The target was the ribosomal protein S18 acetylase RimI-like enzyme from Treponema.

Target sequence: MKQFIVDNMLIKKCSLSDVEELAQLNKLLIKDEKSDNTMNIEELKARMHGFLENDYAAYFFMEENKIIGYALVRHTSNPMYLRQFYIDRNFRRQGKGRAALKVLLKELKTDKIDIEVLSWNEAAIKFWESCGFIERSRYMRLEK

Starting minibinder, 86 residues: GIREEAEEVLERFKSGETSPEEAIREMIKVILKLESMLHRPQHPGVDKIQVKAYFLLLEAGKKSREEIEEEMEEIAREILEILDEL

Modelled complex:
């Protein structure tokens, strides 16, 4: 049954030794969101290293000893802030994103968390809404 | 506030009170405080100065004190520009 696969997801808290792999996943997330972030891999590694040395913690989502995604959380804010959340495209269907959020919230021991989503990312918006997230603000820019 | 903290980091470094590594790490903390006070969590300008500061930290042993001071002043100026936008 499809639920057994989702229920077997494990979470691993990352250390500084995971920065290289986290940065590679971050590059994929930027591509998927169609973000205008142009950082190269060395810049992403430097930023990730800074995140983990300070107020952020990162977590791998694992199935069958494979990393299928990650989360980056600012744990010193209340609510906590989920800055990055990524599931590999090959694993996205069949509830994997919702399962990942569930194990993450259990690991963090919280039922409240903030996210930010790009306005053109309709699939992600629908996903977060389906998980019960409610919009709190809009960021708008005038381009002349 | 953030403005005063950034200025104090620079002042302590210029006076010789802090080493280059200490000063840069203090500035990184100021940048992260700026991020946390923004009610819009991901700011491209903040991301860029975080990277500038961390690369400066990694390269500090290869740079003169004057070069480090100039880059720290630039980072502080960018912090103030972000504050002024809000």
């Amino acid at each position: 049954m499809k639920q057994f696969i989702v229920d077997n997801m494990l979470i691993k808290k990352c250390s500084l030794s995971d920065v290289e792999e986290l940065a590679q996943l971050n590059k994929l997330l930027i591509k998927d969101e169609k973000s205008d972030n142009t950082m190269n891999i060395e810049e992403l590694k430097a930023r990730m290293h800074g995140f983990l040395e300070n107020d952020y913690a990162a977590y791998f989502f694992m199935e069958e000893n494979k990393i299928i995604g990650y989360a980056l959380v600012r744990h010193t804010s209340n609510p906590m802030y989920l800055r990055q959340f990524y599931i590999d495209r090959n694993f996205r269907r069949q509830g994997k994103g919702r399962a990942a959020l569930k194990v993450l919230l259990k690991e963090l021991k919280t039922d409240k968390i903030d996210i930010e989503v790009l306005s053109w990312n309709e699939a992600a918006i629908k996903f977060w809404e389906s998980c019960g997230f409610i919009e709190r603000s809009r960021y708008m820019r005038l381009e002349k | 506030g953030i403005r005063e903290e950034a200025e104090e980091v620079l002042e302590r470094f210029k006076s010789g009170e802090t080493s280059p590594e200490e000063a840069i790490r203090e500035m990184i903390k100021v940048i992260l405080k700026l991020e946390s006070m923004l009610h819009r969590p991901q700011h491209p300008g903040v991301d860029k100065i975080q990277v500038k500061a961390y690369f400066l930290l990694l390269e500090a042993g290869k740079k003169s004190r004057e070069e480090i001071e100039e880059e720290m002043e630039e980072i502080a100026r960018e912090i103030l520009e972000i504050l002024d936008e809000l």

All structures described here, and all gains, losses and ties in binding, were computed rather than measured.

## Round 1: Q50E

In the model, Q50E in helix 3 rendered the binder far less sticky toward the target. Binder Gln50 had only grazed target Arg47 and Phe51, and with glutamate there the binder could not be placed reliably. An acid near an arginine might look attractive, but the cost of partly burying its charge may have outweighed any pairing. The starting design remained the reference, the design to beat.

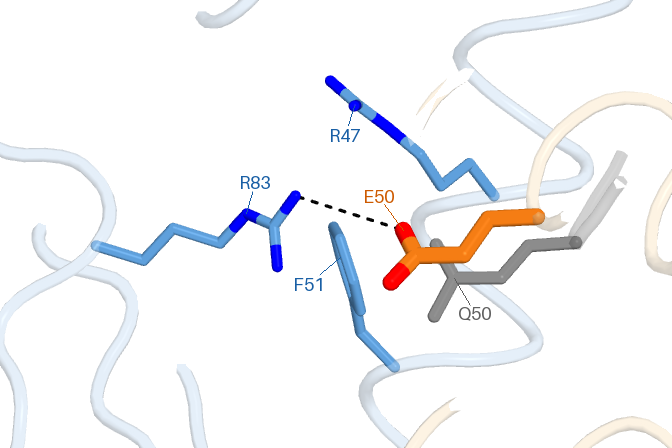
Q50E beside target Arg47, Phe51 and Arg83, with the old side chain in gray, the new one in orange and target residues in blue. Here and below, any dashes link polar atoms that lie close in one sampled model; some don't hold up in repeat predictions, and the text doesn't count them.

## Round 2: R25E, K48R, Q50E, F55L

Once R25E, K48R, Q50E and F55L were introduced, predicted binding became far weaker, and no dependable complex emerged. Binder Arg25 had formed a salt bridge with target Glu53, which a glutamate would be expected to repel. Binder Phe55 had rested on target Glu42, Glu43 and Ala46, while Lys48 had no lasting partner. Since Q50E was already damaging alone, the share of the others was unknown. None was kept.

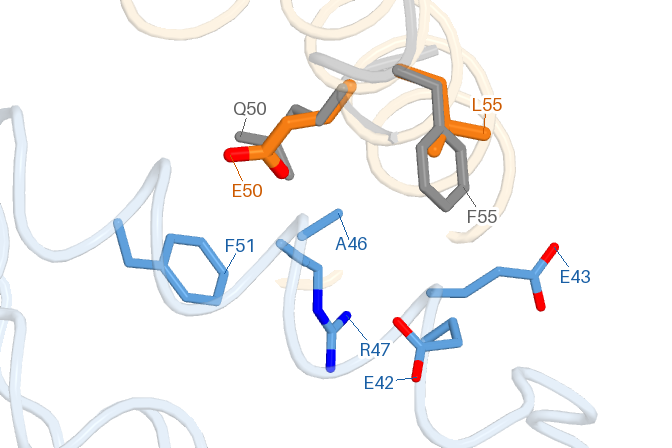
F55L and Q50E overlaid on the earlier pose, with target Glu42, Glu43, Ala46, Arg47 and Phe51.

## Round 3: E35D

In silico, E35D in helix 2 raised affinity for the target. Binder Glu35 had formed salt bridges with target Arg74 and Arg83 and a hydrogen bond with Tyr56; the shorter aspartate kept only the Arg83 bridge. Elsewhere, binder Leu32 settled against target Phe51, the backbone of binder Arg40 hydrogen-bonded to target Glu116, and binder Gln50 to the backbone of target Arg47. Binder Pro41 lost its packing on target Tyr81, and binder Gln42 its hydrogen bonds to target Tyr81 and Arg83.

The shorter acid may have let the binder seat better, although this mixed exchange gave no clear explanation. The variant became the reference.

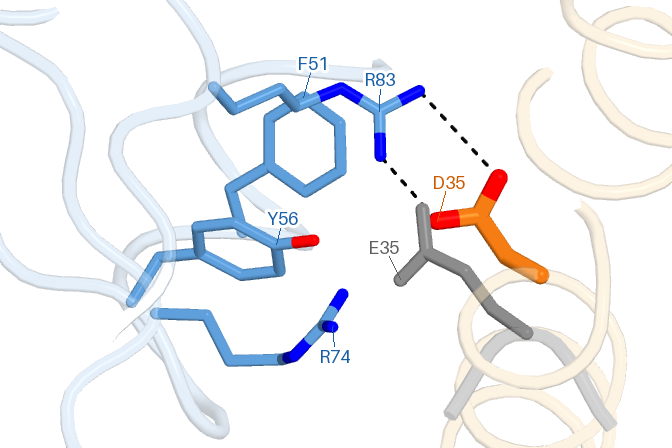
E35D with target Phe51, Tyr56, Arg74 and Arg83.

## Round 4: Q50Y

Q50Y left the modelled binder less sticky toward the target. Binder Gln50 had lain against target Arg47 and hydrogen-bonded to its backbone. Tyrosine spread across target Ala46, Arg47 and Gly50, bonding instead to the backbones of Ala46 and Gly50. However, binder Arg25 lost its salt bridge to target Glu53, and binder Leu32 left target Phe51. Making room for the ring may have displaced helix 2. The reference was unchanged.

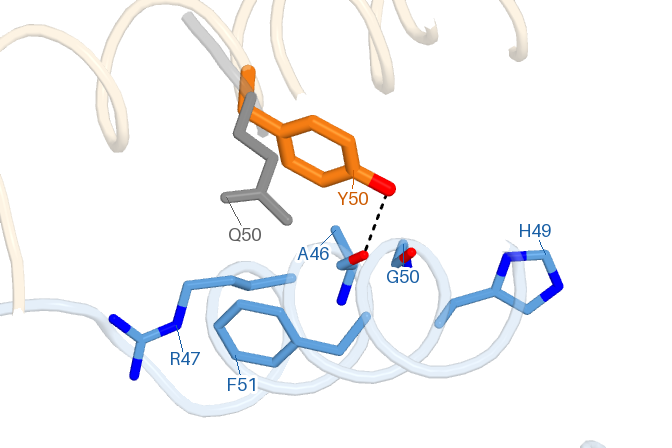
Q50Y with target Ala46, Arg47, Gly50 and Phe51.

## Round 5: D47T

With D47T in helix 3, the design became a far weaker binder by prediction. Binder Asp47 had touched target Met39 and formed a salt bridge with target Arg47. Threonine kept only the Met39 contact, and binder Gln50 also lost its hydrogen bond to the Arg47 backbone. The likely cause was removal of the negative charge facing that arginine. Asp47 was retained.

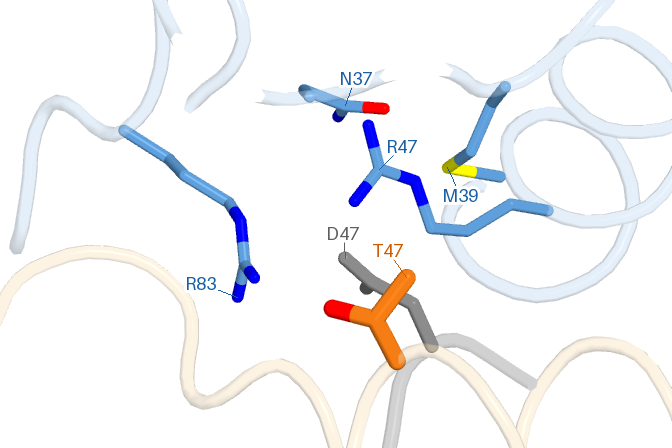
D47T with target Asn37, Met39, Arg47 and Arg83.

## Round 6: V51I

V51I in helix 3 was computed to lower affinity sharply. Binder Val51 had sat against target Glu43, and isoleucine reached Met39 as well. Binder Asp35 gained a salt bridge to target Arg74, but binder Gln50 lost its bond to the backbone of target Arg47. The added contacts did not help, perhaps because the extra methyl group crowded a closely fitting spot. Valine stayed.

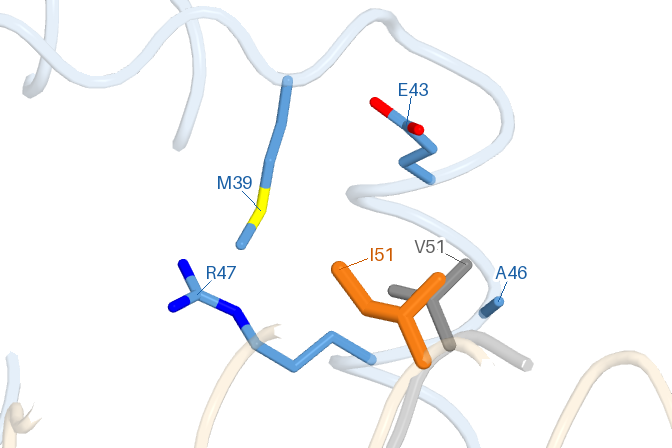
V51I with target Met39, Glu43, Ala46 and Arg47.

## Round 7: F55I

As modelled, F55I in helix 3 made the binder less sticky. The ring of binder Phe55 had covered target Glu43 and Ala46, whereas isoleucine scarcely reached Ala46. Binder Val51 picked up a contact with target Met39, apparently too little to replace a broad aromatic face on the target helix. The substitution was dropped.

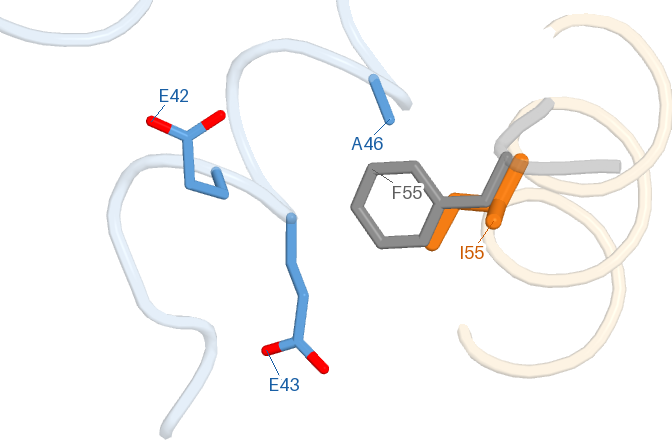
F55I with target Glu42, Glu43 and Ala46.

## Round 8: V51F

Once V51F was in place, the binder was predicted to bind far more weakly. Where binder Val51 had fitted against target Glu43, phenylalanine yielded no trustworthy arrangement of the two proteins. Together with the isoleucine result, this suggested little room for anything larger than valine. The reference stood.

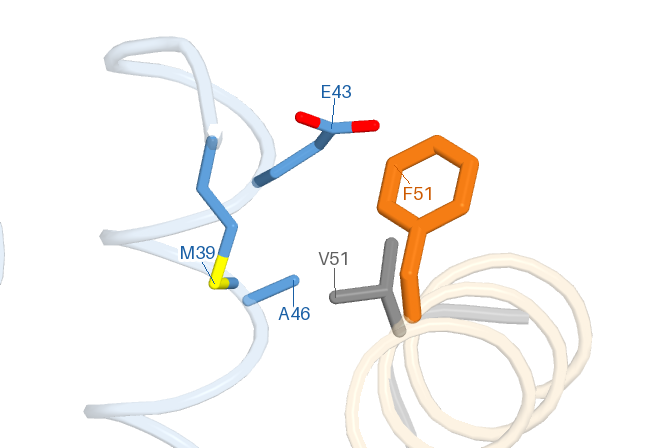
V51F overlaid on the earlier pose, with target Met39, Glu43 and Ala46.

## Round 9: Q50E

Q50E, now on the Asp35 background, greatly lowered computed affinity. Binder Gln50 had been hydrogen-bonded to the backbone of target Arg47, and the variant could not be positioned with any certainty. Glutamate cannot donate a hydrogen bond as glutamine does, but it had also fared badly before that bond appeared, so its charge seemed the likelier problem. It was not kept.

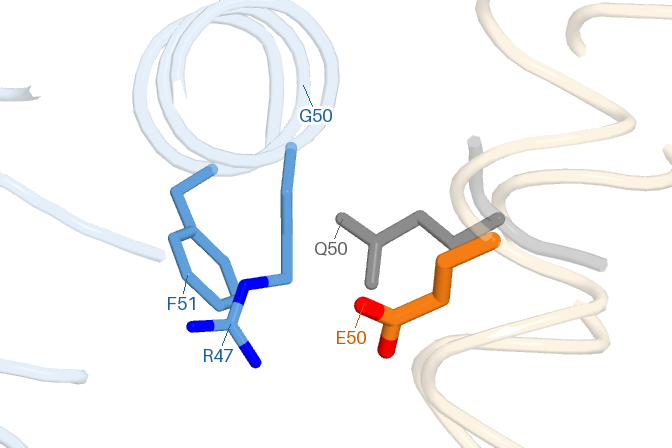
Q50E with target Arg47, Gly50 and Phe51.

## Round 10: L32A, S36A, Q50Y, Y54A

Together, L32A, S36A, Q50Y and Y54A rendered the binder far less sticky in the prediction, with no reliable binding geometry. Binder Leu32 had leaned on target Phe51 and Asn54, binder Ser36 on target Arg74, and binder Tyr54 on target Ala46 and His49. Trimming them all to alanine probably removed support from both helices, although no single substitution could be blamed. The set was discarded.

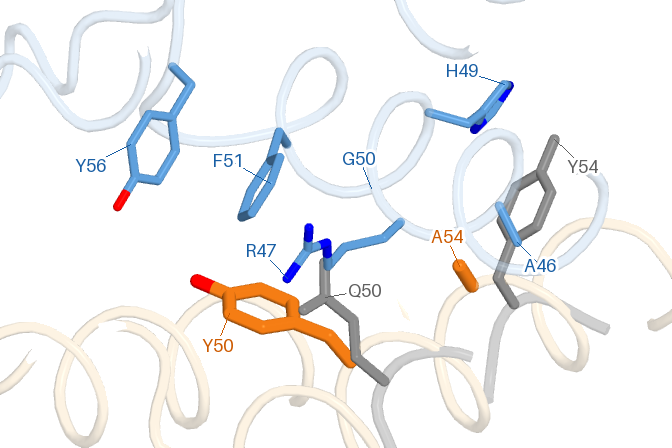
Y54A and Q50Y with target Ala46, Arg47, His49, Gly50 and Phe51.

## Round 11: I28S, L32S, H39G, Q50Y

With I28S, L32S, H39G and Q50Y introduced, the design became a tighter binder in the calculation. Binder Ile28 had only brushed target Asn54, whereas Ser28 hydrogen-bonded to it. Binder Ser32 kept leucine's contact with target Asn54, gave up Phe51 and bonded to Asp55. Binder Tyr50 lost glutamine's hydrogen bond but lay over target Arg47, Gly50 and Phe51.

In the binder loop, H39G exchanged a faint contact with target Glu116 for one with Arg74. Binder Arg40 lost its backbone bond to target Glu116 and, along with binder Gln42, engaged target Tyr81. Binder Asp35 gained a salt bridge to target Arg74.

Small hydroxyl side chains plausibly suited the polar target loop. Shrinking Leu32 may also have freed space for Tyr50, which had been unfavorable alone, but no variant isolated this. All four substitutions entered the reference.

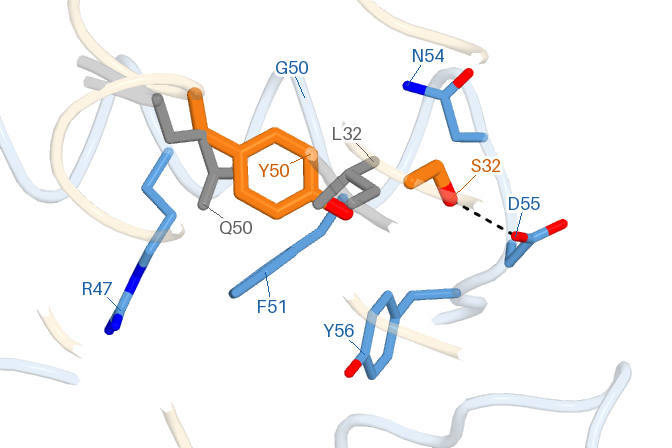
Q50Y and L32S with target Arg47, Gly50, Phe51, Asn54 and Asp55.

## Round 12: Y54A

In silico, Y54A in helix 3 cut affinity by a large margin. Binder Tyr54 had rested on target Ala46 and His49 and hydrogen-bonded to the histidine; alanine reached only Ala46. Binder Tyr50 also came away from target Arg47 and Gly50, and binder Arg40 from target Tyr81, although binder Phe55 gained target Glu43. Tyr54 thus appeared to steady the interface beyond its own contacts, and it was retained.

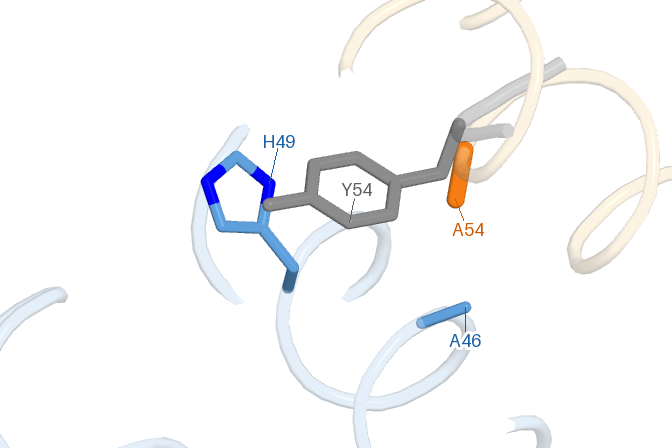
Y54A with target Ala46 and His49.

## Round 13: V51I

V51I, repeated on the current reference, made the modelled binder less sticky. Binder Val51 had contacted target Glu43 and Ala46, and isoleucine again added Met39. This time binder Tyr54 lost its hydrogen bond to target His49. On both backgrounds a nearby hydrogen bond gave way, consistent with the larger side chain nudging helix 3 out of position. Valine stayed.

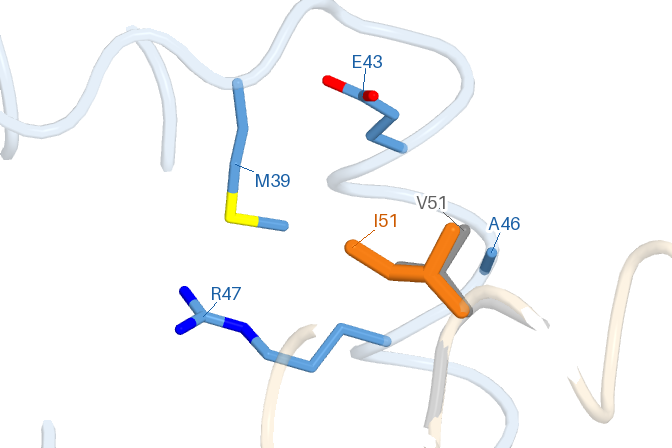
V51I among target Met39, Glu43, Ala46 and Arg47.

## Round 14: I82V

After I82V in helix 4, predicted binding became weaker. Neither residue made lasting contact with the target, yet binder Gln42 lost hydrogen bonds to target Tyr81 and Arg83, and binder Tyr54 its bond to target His49. The effect was presumably indirect, perhaps through looser packing within the binder. Ile82 was kept.

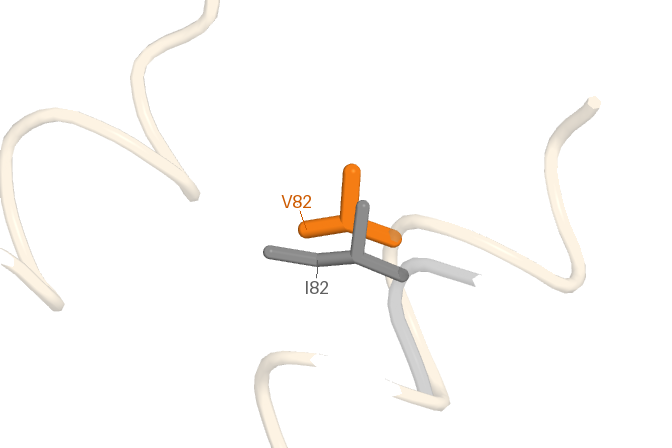
I82V, with no target residue near enough to be drawn.

## Round 15: P41R

P41R, in the loop between helices 2 and 3, was predicted to raise affinity. Binder Pro41 had lain against target Tyr139, while arginine only skimmed Glu116, and binder Gln42 lost a hydrogen bond to target Arg83. These contacts did not explain the gain. A more flexible loop or longer-range attraction to target Asp114 and Glu116 might have contributed. The variant became the reference.

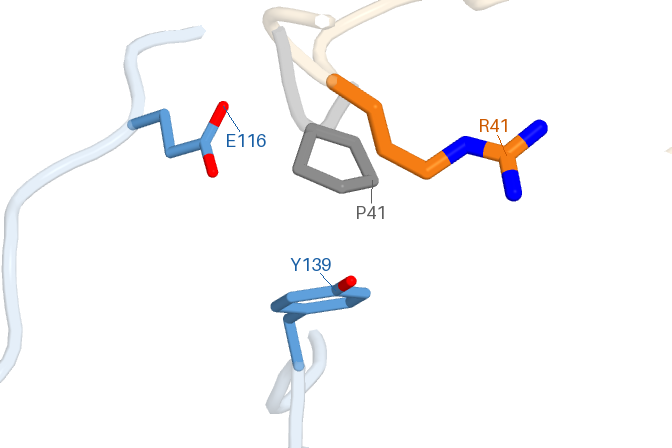
P41R with target Glu116 and Tyr139.

## Round 16: R25N, D35Q, R40K, D47E

In the model, R25N, D35Q, R40K and D47E rendered the binder far less sticky and left its placement uncertain. Each altered a salt-bridging residue: binder Arg25 had paired with target Glu53, Asp35 with target Arg74 and Arg83, Arg40 with target Asp114, and Asp47 with target Arg47 and Arg83. R25N and D35Q removed charges, while R40K and D47E changed their reach or shape. Either kind of change could have mattered, and none was carried forward.

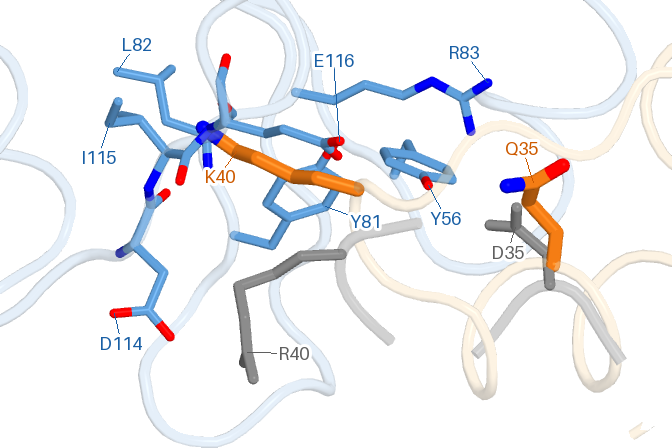
R40K and D35Q overlaid on the earlier pose, with target Tyr56, Tyr81, Arg83, Asp114 and Glu116.

## Round 17: D35W, R40H, Y50K, F55D

Once D35W, R40H, Y50K and F55D were introduced, computed binding became far weaker, without a credible complex. Tryptophan could not reproduce the pairing of binder Asp35 with the target arginines, and histidine was unlikely to match Arg40 against target Asp114. The other substitutions replaced packed rings with charges, putting a lysine near target Arg47 and an aspartate near target Glu42. Repulsion probably contributed, though the effects were inseparable. The reference held.

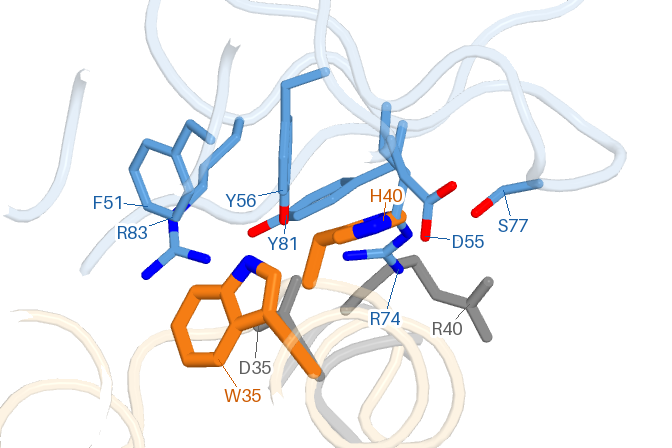
R40H and D35W overlaid on the earlier pose, with target Tyr56, Arg74, Tyr81 and Arg83.

## Round 18: K29R, S32L, Y54W, F55L

K29R, S32L, Y54W and F55L together lowered predicted affinity steeply, and no convincing bound structure resulted. Binder Lys29 had hardly met target Asn54. Leucine could not make the side-chain hydrogen bond from binder Ser32 to target Asp55, and might have crowded binder Tyr50. Tryptophan lacked the hydroxyl of binder Tyr54, which had bonded to target His49, and F55L removed the ring lying on target Glu42 and Ala46. Individual costs remained unknown, and the set was dropped.

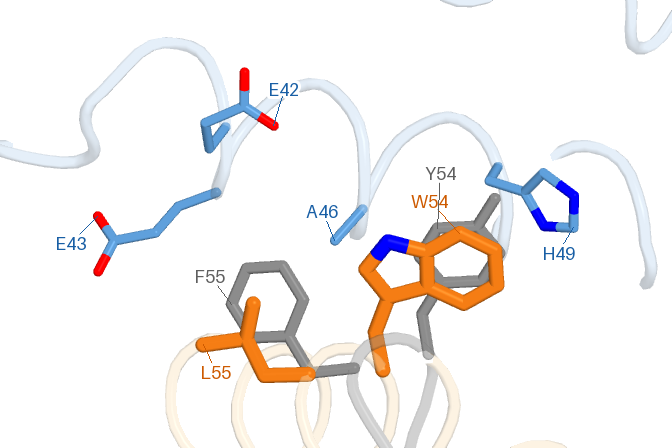
Y54W and F55L with target Glu42, Glu43, Ala46 and His49.

## Round 19: G61P

G61P in helix 3 left the modelled binder about as sticky as before. Neither glycine nor proline had a lasting target contact. Proline often disrupts helices, but this position apparently tolerated it. With no gain, the reference kept Gly61.

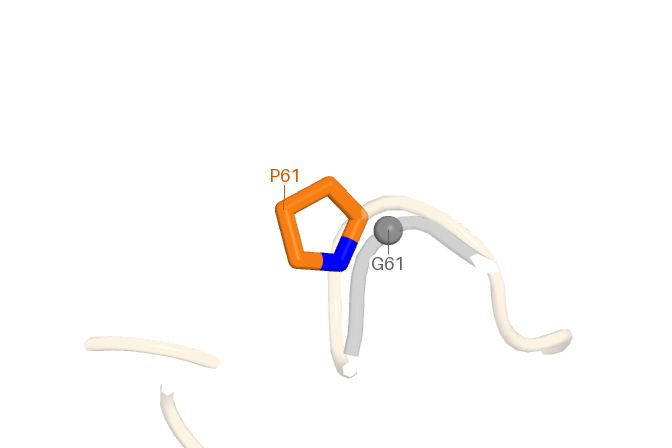
G61P, with no target residue near enough to be drawn.

## The resulting design

The best design was the reference from round 15, carrying I28S, L32S, E35D, H39G, P41R and Q50Y. It was predicted to bind far better than the start, and its interface was modelled with confidence.

Final sequence: GIREEAEEVLERFKSGETSPEEAIREMSKVISKLDSMLGRRQHPGVDKIYVKAYFLLLEAGKKSREEIEEEMEEIAREILEILDEL

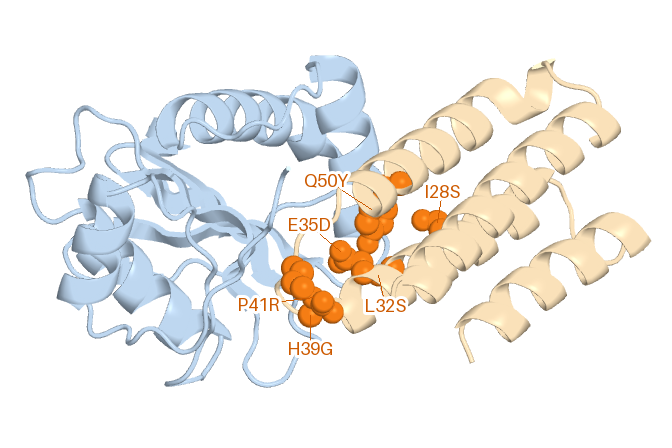
The whole final complex, with the target in pale blue, the binder in pale orange and side chains that differ from the start as orange spheres.

## What the predictions favored

Along the target helix from Glu42 to Phe51, the predictions favored aromatic rings around a compact side chain. Binder Tyr54 met target Ala46 and His49, binder Phe55 covered target Glu42 and Ala46, and binder Val51 did better than either larger replacement. Binder Tyr50 was favored only in a set with Gly39, Ser28 and Ser32, the serines bonding to target Asn54 and Asp55.

The target's arginines called for short acids: binder Asp47 facing target Arg47 and Arg83, and binder Asp35 facing target Arg74 and Arg83. Binder Arg25 and Arg40 complemented target Glu53 and Asp114, although neither was tested alone. In the binder loop, Gln42 bonded to target Tyr81, and arginine was preferred to proline at position 41 for unclear reasons.

The predictions argued against glutamate at binder position 50, extra bulk at 51, loss of the acid at 47, loss of the rings at 54 or 55, and shortening Ile82 away from the interface. An added local contact was a poor guide by itself, because it often came with the loss of another elsewhere.